The starting design is a nanobody of 123 residues, set against a protein of peptidase inhibitor family I36, possibly one domain of it.

Target: MFIPRTKIRGAATAAAMAATLIGLGAGTAGAADWPPLQEGGYLYAGSNGSGTVTAVDLDDLGTCHTPSRASLSIQIVSGSRSVVVYSGAGCTGASWASGSLAQSNLPWAALSYRVVPA

Starting nanobody: QVQLVETGGGLVQAGGSLRLSCVASGGISSIQSMGWFRQAPGKERDFVAGIIFSNGSIYYQDSVKGRFTISRDNAKNTVYLQMNSLKPEDTAVYYCKADLDWSASSPYGGFVWGRGTLVTVSS

The two are predicted to dock like this:
């Protein structure tokens, strides 16, 4: 549901470059709209940032967390932290690290996570 | 493997503009995002702006929205930060960072920092 800013008609002049290039190419295929990026770490129970959100405490370094729900996607914007997610509870099984800037569906359902320096 | 080189820093008066460039080389197909960070003396390194390569999503720290613009030139493997209306509080070393996809990284992920470029904004 994206928005044309259009009701501005207004005014007028500013339009010069608004050649809004829907420049996001054809990120078409099933491109669901993710929530807007915001500072912090967020694990989502659904794909594409959907479903129940777990807000990650990025200051709690090293502690393993096993939420009651698995996560299928992540958004993270952080200056100094990364989230490592795990396929098993208690930070066991396969692992995947987000880095400090990511928006991704996870390679598998993540049952646990911890925060590490990035 | 991946290496990042920043250029474009320097001294500028308040109200002025600079454009920073970050050129990536090496195993660049593994990069999933690139961003700009800055560290002022005595402070922690802060995120400034970033772009996610898969869909072009961009984030700006609130203090730079409307003044800074991040962009990417895929043909040159370069990410730019256009900094306008600079203020003394923008003075910092600016670093480029690339986050690599999980298939190329250790359990703690993979990322690469550039060496940084100093931006000084005088009043």
């Amino acid at each position: 549901m994206f928005i044309p800013r259009t009701k501005i008609r207004g005014a007028a002049t500013a339009a010069a470059m608004a050649a809004t290039l829907i420049g996001l190419g054809a990120g078409t295929a099933g491109a669901a709209d993710w929530p807007p990026l915001q500072e912090g770490g967020y694990l989502y129970a659904g794909s594409n940032g959907s479903g129940t959100v777990t807000a990650v405490d990025l200051d709690d370094l090293g502690t393993c967390h096993t939420p009651s729900r698995a996560s299928l996607s992540i958004q993270i914007v952080s200056g100094s932290r990364s989230v490592v997610v795990y396929s098993g509870a208690g930070c066991t099984g396969a692992s995947w690290a987000s880095g400090s800037l990511a928006q991704s569906n996870l390679p598998w359902a993540a049952l646990s996570y911890r925060v590490v320096p990035a | 493997q991946v290496q990042l080189v920043e250029t474009g820093g320097g001294l500028v008066q308040a109200g002025g503009s600079l454009r920073l460039s970050c050129v990536a080389s090496g195993g660049i197909s593994s990069i999933q995002s690139m961003g700009w960070f800055r560290q002022a003396p005595g402070k922690e390194r802060d995120f400034v702006a970033g772009i996610i390569f898969s869909n072009g999503s961009i984030y700006y720290q609130d203090s730079v929205k409307g003044r800074f613009t991040i962009s990417r030139d895929n043909a040159k493997n370069t990410v730019y930060l256009q900094m306008n209306s600079l203020k003394p509080e923008d003075t910092a070393v600016y670093y480029c960072k690339a986050d690599l996809d999980w298939s190329a990284s250790s359990p703690y992920g993979g990322f690469v920092w550039g060496r940084g470029t100093l931006v000084t904004v005088s009043s």

Numbering runs sequentially along each chain, not by an antibody scheme. All structures and changes in binding here are predictions, never measurements.

Of the binder's three binding loops, CDR1 and CDR3 supply hydrogen bonds: Ser33 to the backbone of target Leu101, Asp99 to that of target Ser100 and Leu101, and Lys97 to target Ser100. In CDR2, Ile52 lies against target Leu37 and Leu101 to Gln103, and Tyr59 covers target Leu37, Gln38 and Val77. Framework Phe37 and Phe47 meet target Gly79 and Val77, while CDR3's Trp102, Tyr108 and Phe111 reach target Pro107, Val116 and Ala118, respectively.

Substitutions are always in the binder, and each variant is compared with the parent sequence, the best design so far.

## Positions 33 and 55

Is serine 33 to lysine, with asparagine 55 to leucine, predicted to enhance affinity, reduce it or leave it alone? Reduce it sharply, with no reliable pose. Ser33 bonds to target Leu101, while Asn55 only grazes target Gln103. A long lysine may not fit the serine's niche.

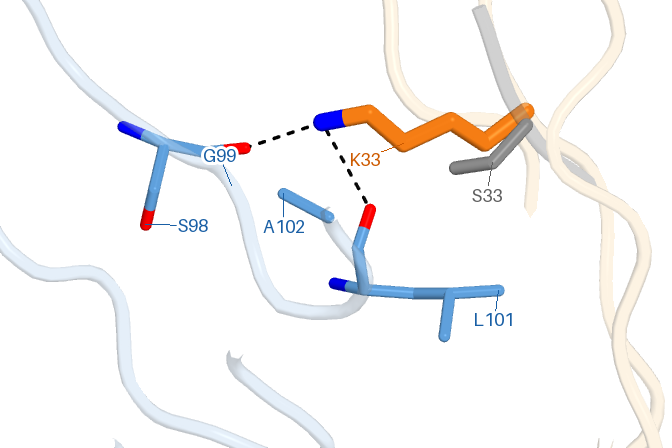
Serine 33 to lysine near target Ser98, Gly99, Leu101 and Ala102, with the old side chain gray, the new orange and the target blue. Dashes in these pictures mark polar contacts in a single prediction; the description keeps to bonds found in a majority of the models.

## Positions 59 and 99

Will the target be bound less tightly after tyrosine 59 to phenylalanine and aspartate 99 to serine? Yes, in the prediction. Phe59 keeps the tyrosine's contacts and adds target Glu39. Ser99, however, loses the bonds to the target backbone, the likelier cause.

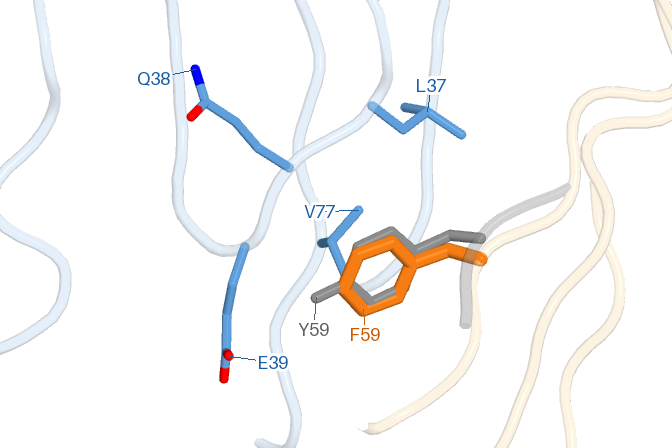
Tyrosine 59 to phenylalanine beside target Leu37, Gln38, Glu39 and Val77.

## Positions 55, 58, 97 and 107

Up, down or flat: where do asparagine 55 to isoleucine, isoleucine 58 to methionine, lysine 97 to asparagine and proline 107 to phenylalanine send predicted binding? Far down, with no dependable placement. Of these residues, only Lys97 makes a firm contact, and a shorter asparagine may not reach target Ser100.

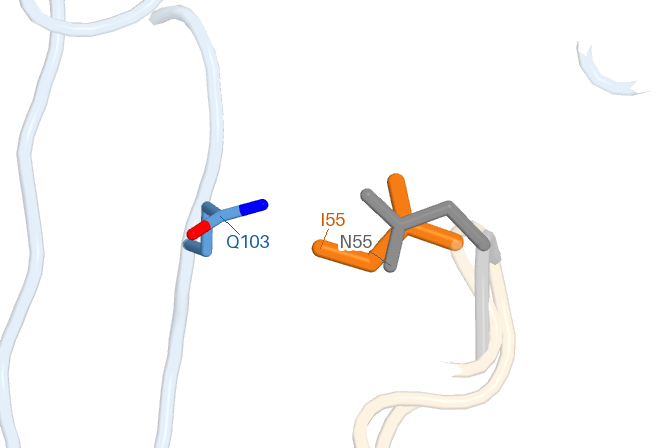
Asparagine 55 to isoleucine near target Gln103, laid onto the parent's pose.

## Positions 52 and 59

Is modelled binding diminished by isoleucine 52 to proline with tyrosine 59 to phenylalanine? Yes, diminished. The binder shifts, Pro52 loses the isoleucine's whole patch, and Phe59 holds only target Leu37. Since Phe59 kept its contacts earlier, suspicion falls on the proline.

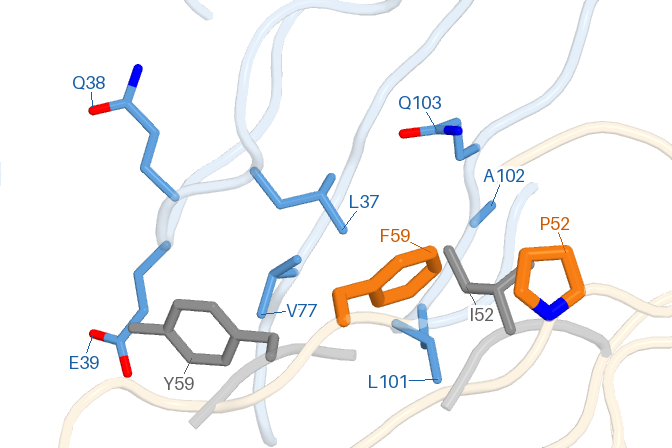
Isoleucine 52 to proline and tyrosine 59 to phenylalanine, with target Leu37, Val77 and Leu101.

## Positions 32 and 108

Is glutamine 32 to asparagine, with tyrosine 108 to arginine, harmful or helpful? Helpful, the prediction suggests. Light contact with target Ser98 and packing against target Val116 both vanish, and neither new residue finds a steady partner. The pose shifts and binder Trp102 gains target Ala97, so the benefit may be indirect. Both substitutions enter the parent sequence.

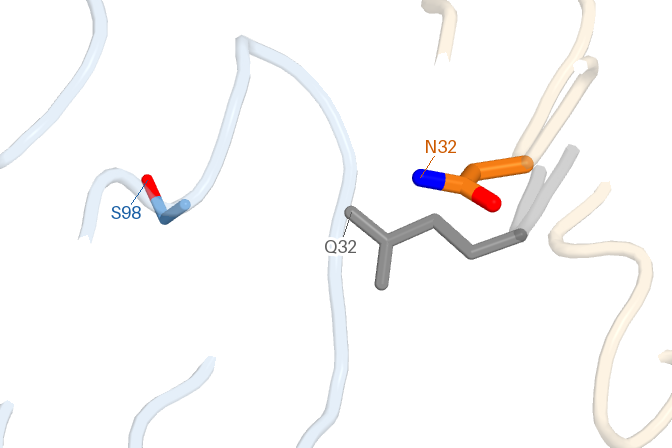
Glutamine 32 to asparagine near target Ser98.

## Positions 52, 58, 59 and 111

How would you categorise isoleucine 52 to phenylalanine, isoleucine 58 to lysine, tyrosine 59 to histidine and phenylalanine 111 to leucine together? As strongly affinity-reducing in the model, which finds no trustworthy pose. Ile52 and Tyr59 share target Leu37; enlarging one while making the other smaller and more polar may spoil that fit.

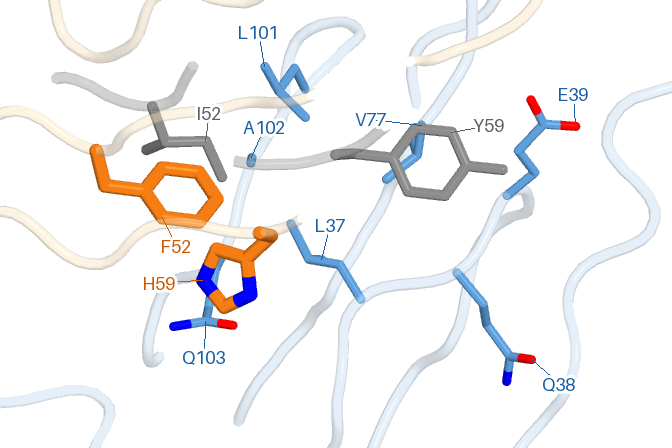
Isoleucine 52 to phenylalanine and tyrosine 59 to histidine, with target Leu37, Val77 and Leu101.

## Positions 99 and 102

Is a looser hold expected after aspartate 99 to arginine and tryptophan 102 to aspartate? Yes, far looser, with no settled pose. Arginine cannot accept hydrogen bonds from the target backbone as aspartate can, and the ring that covers target Ser82, Ala97 and Gly99 is gone too.

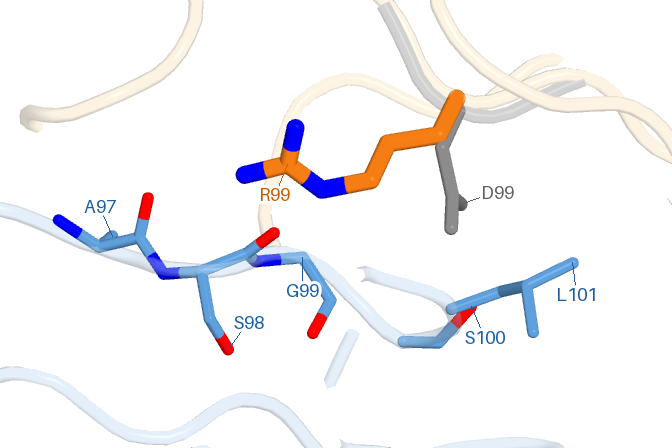
Aspartate 99 to arginine near target Ala97 to Leu101, laid onto the parent's pose.

## Positions 58 and 111

Does computed binding go up, down or stay flat with isoleucine 58 to threonine and phenylalanine 111 to tyrosine? Down. Position 58 still brushes target Leu37, position 111 still meets target Ala118, and a shift brings binder Pro107 against target Val116. These contacts do not explain the decline.

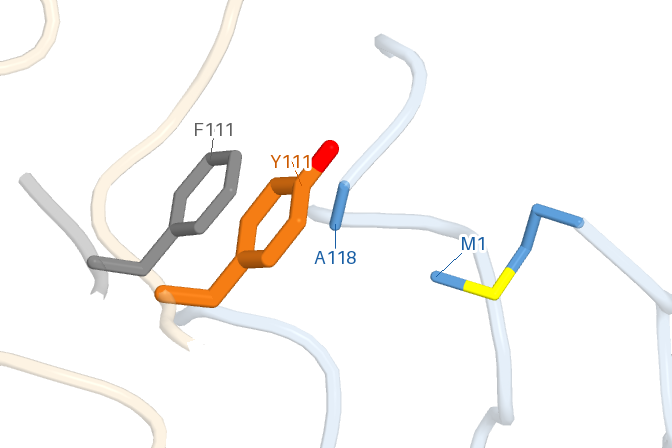
Phenylalanine 111 to tyrosine beside target Met1 and Ala118.

## Positions 33 and 50

Do serine 33 to alanine and glycine 50 to arginine diminish predicted binding? Yes, greatly, leaving the pose uncertain. Alanine lacks the hydroxyl for bonding to target Leu101, and arginine may crowd that same leucine, which Gly50 just touches.

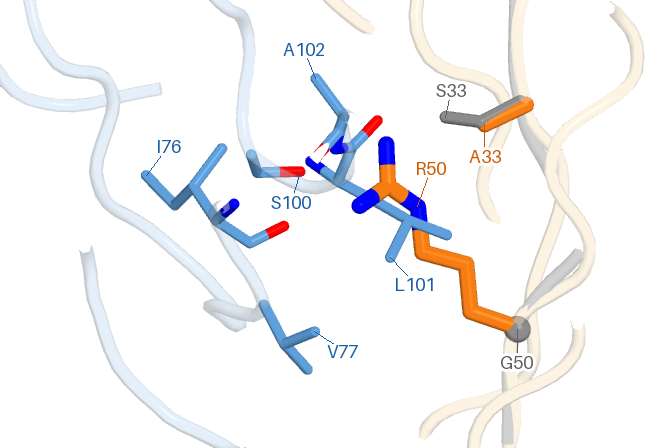
Serine 33 to alanine and glycine 50 to arginine near target Val77 and Leu101, laid onto the parent's pose.

## Positions 57 and 59

Would serine 57 to threonine with tyrosine 59 to isoleucine harm or help? Harm, by the model's account. The pose shifts and Thr57 loses a faint contact with target Gln103. Ile59 keeps target Leu37 and Val77 but misses Gln38 and Glu39, suggesting that the ring's reach matters.

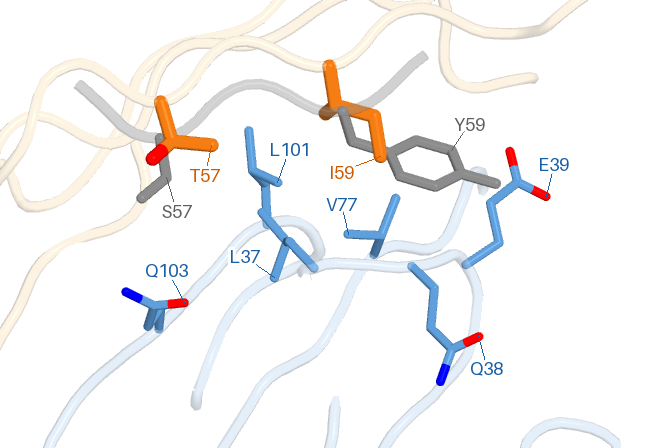
Serine 57 to threonine and tyrosine 59 to isoleucine, with target Leu37, Gln38, Glu39 and Val77.

## Positions 33, 50, 55 and 111

Where do serine 33 to proline, glycine 50 to leucine, asparagine 55 to aspartate and phenylalanine 111 to leucine fall: enhancing, reducing or neutral? Heavily reducing for predicted affinity, with no convincing pose. Again a hydroxyl is lost and bulk added beside target Leu101, though the other substitutions may contribute.

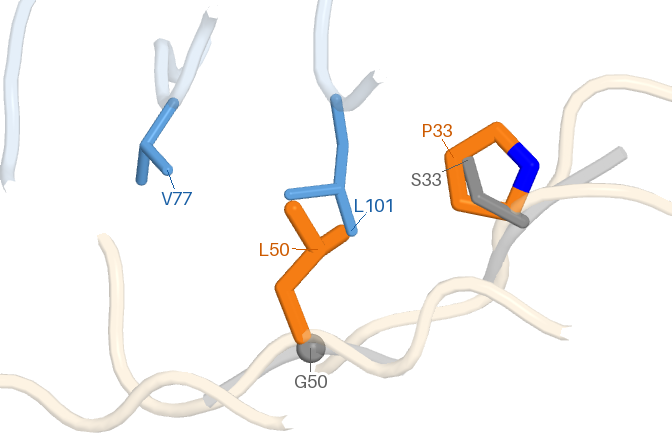
Serine 33 to proline and glycine 50 to leucine near target Val77 and Leu101, laid onto the parent's pose.

## Positions 57, 58, 99 and 108

Will the target be held less tightly after serine 57 to phenylalanine, isoleucine 58 to valine, aspartate 99 to alanine and arginine 108 to phenylalanine? Yes, as modelled. In a shifted pose, Phe57 gains target Leu37, Val77 and Leu101, and Phe108 gains target Ser95. But Val58 and Ala99 lose touch, and binder Ser33 no longer presses against target Leu101. Extra packing apparently cannot replace the aspartate's bonds.

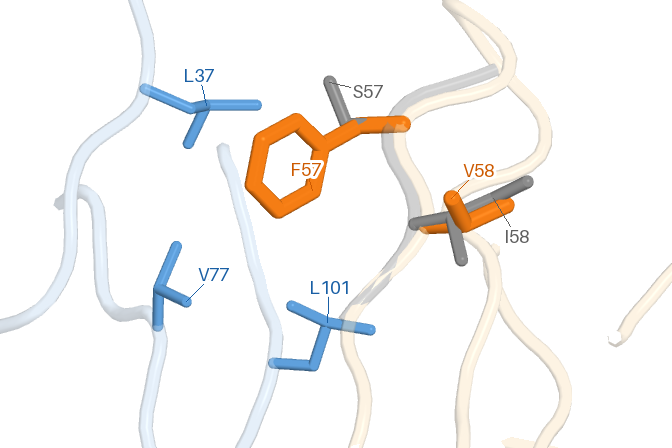
Serine 57 to phenylalanine and isoleucine 58 to valine near target Leu37, Val77 and Leu101, with the old binder laid onto the new pose.

## Positions 34, 58, 102 and 104

Up, down or flat for methionine 34 to isoleucine, isoleucine 58 to lysine, tryptophan 102 to tyrosine and alanine 104 to proline? Up, in predicted binding. The pose shifts, and Tyr102 trades the tryptophan's partners for target Trp96 and Pro107, good surfaces for a ring. Ile34 and Lys58 remain marginal, and Pro104, without steady contact, may stiffen CDR3.

Binder Asn32 gains target Ala102, Asn55 bonds to target Gln103, and Arg108 forms a backbone-to-backbone hydrogen bond with target Ala97, although Phe47 and Asp99 lose some packing. No single substitution can take the credit, and all four join the parent sequence.

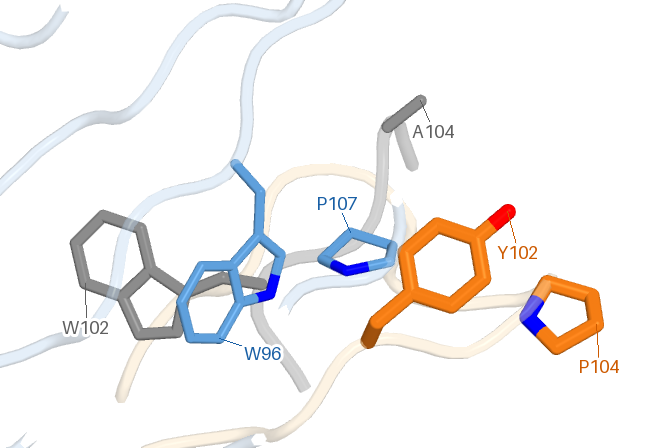
Tryptophan 102 to tyrosine and alanine 104 to proline near target Trp96 and Pro107, with the old binder laid onto the new pose.

## Positions 108 and 111

Is computed binding diminished by arginine 108 to tyrosine with phenylalanine 111 to tyrosine? No, it is about the same, and the parent stays. The bond to target Ala97 survives, as suits a backbone contact, and Tyr111 meets target Ala118 as phenylalanine does.

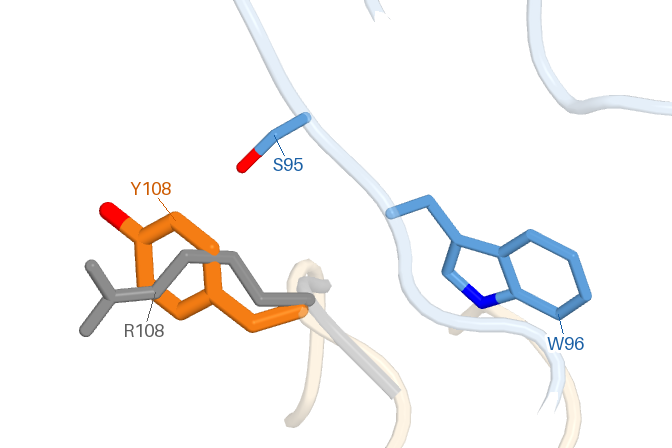
Arginine 108 to tyrosine beside target Ser95 and Trp96.

## Position 101

Is aspartate 101 to asparagine harmful or helpful? Helpful, it appears from the prediction. The hydrogen bond to target Ser104 gives way to a glancing contact with target Trp96, and binder Phe47 regains target Val77. Perhaps that bond does not repay the cost of partly burying a charge. Asn101 is carried forward.

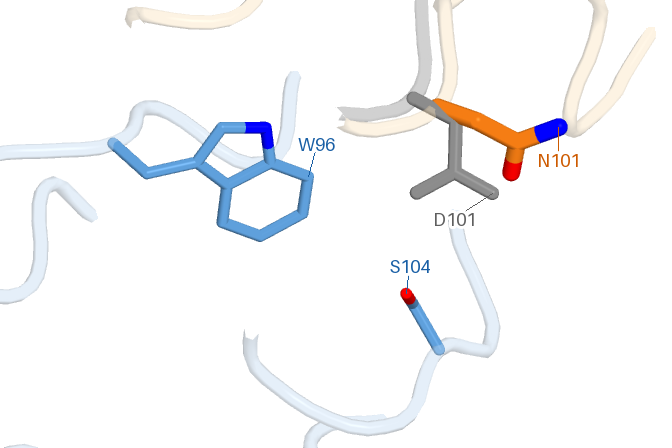
Aspartate 101 to asparagine between target Trp96 and Ser104.

## Positions 58, 59, 97 and 102

Which category fits lysine 58 to methionine, tyrosine 59 to glycine, lysine 97 to arginine and tyrosine 102 to isoleucine? Severely affinity-reducing, as computed. Arg97 keeps target Ser100 and adds a bond to target Gly79, while Met58 changes little. But Gly59 abandons nearly all the tyrosine's patch, Ile102 swaps target Pro107 for Ala97, and binder Asn32 and Arg108 lose their bonds to the target backbone. Gains elsewhere seem unable to compensate.

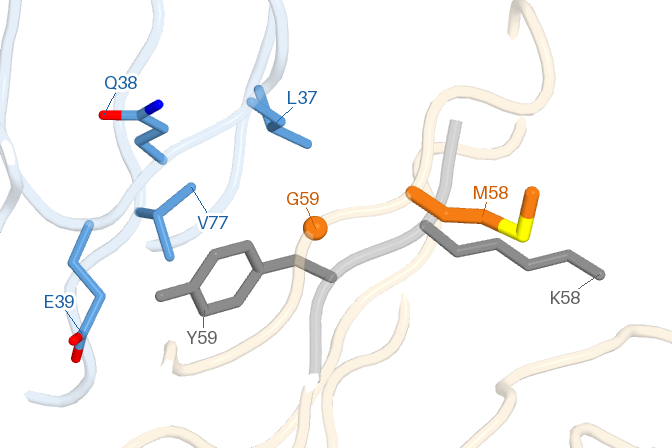
Lysine 58 to methionine and tyrosine 59 to glycine, with target Leu37, Gln38, Glu39 and Val77.

## Positions 50 and 55

Should we expect weaker binding after glycine 50 to arginine and asparagine 55 to threonine? Yes, much weaker, with no credible pose predicted. Asn55 only skims target Ala32, Trp34 and Gln103, so crowding of target Leu101 by the arginine seems the likelier cause.

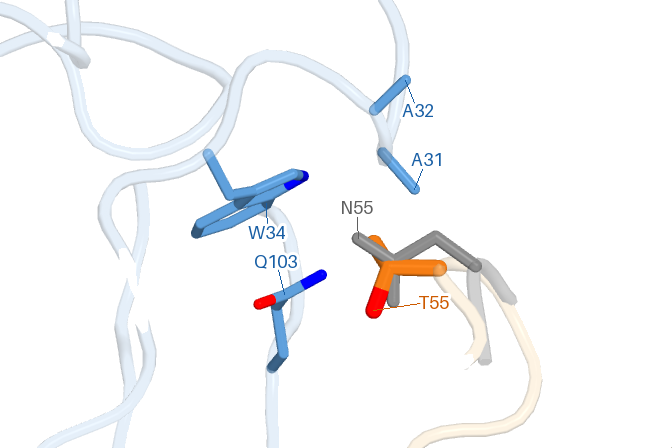
Asparagine 55 to threonine near target Ala32, Trp34 and Gln103, laid onto the parent's pose.

## Positions 35, 54, 55 and 99

Do glycine 35 to aspartate, serine 54 to alanine, asparagine 55 to tyrosine and aspartate 99 to tryptophan move predicted binding up, down or nowhere? Steeply down, and the binder cannot be placed reliably. Positions 54 and 55 are peripheral, but Asp35 would put charge beside target Leu101, and Trp99 replaces a compact hydrogen-bond acceptor with bulk.

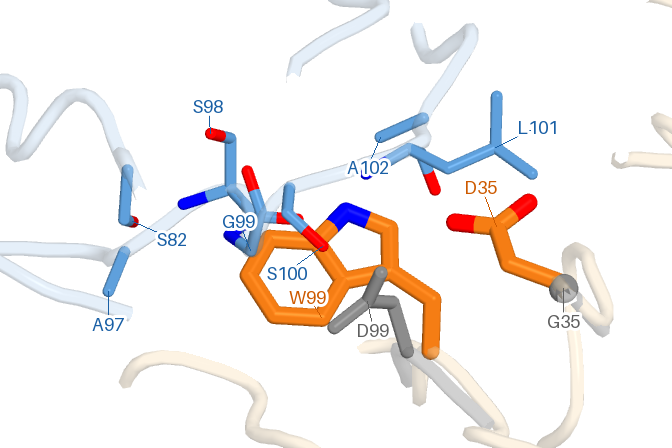
Glycine 35 to aspartate and aspartate 99 to tryptophan near target Ala97 to Ala102, laid onto the parent's pose.

## What the target wants

The best design carries Asn32, Ile34, Lys58, Asn101, Tyr102, Pro104 and Arg108. It is predicted to bind far better than the start, with a confidently modelled interface.

Final nanobody: QVQLVETGGGLVQAGGSLRLSCVASGGISSINSIGWFRQAPGKERDFVAGIIFSNGSKYYQDSVKGRFTISRDNAKNTVYLQMNSLKPEDTAVYYCKADLNYSPSSPRGGFVWGRGTLVTVSS

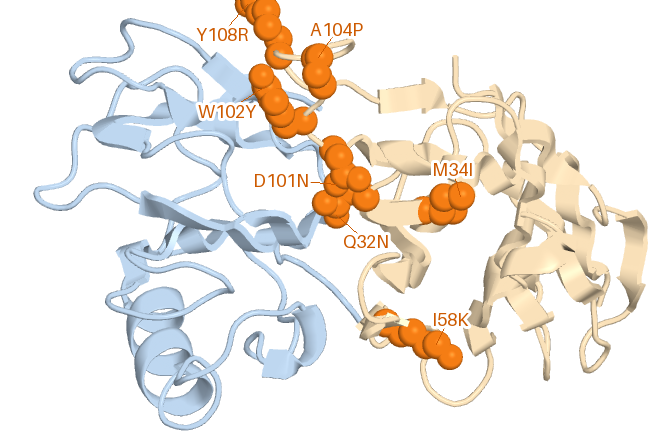
The final complex, target pale blue and binder pale orange, with side chains that differ from the start as orange spheres.

The predictions favor hydrogen bonds along target Ser100 to Gln103, supplied by small polar Ser33 and Asn32, acidic Asp99 and long, basic Lys97. Beside these, they favor hydrophobic Ile52 and a broad ring at binder position 59 around target Leu37, with Phe37 and Phe47 covering target Gly79 and Val77. In CDR3, they favor tyrosine at 102 against target Trp96 and Pro107, neutral asparagine over aspartate at 101, and a backbone at 108 placed to bond with target Ala97.

They argue against replacing binder Ser33 or Asp99, stripping the ring from position 59, or adding bulk or charge at Gly35 and Gly50 beside target Leu101. These warnings remain inferences, because each of those substitutions comes in company with others.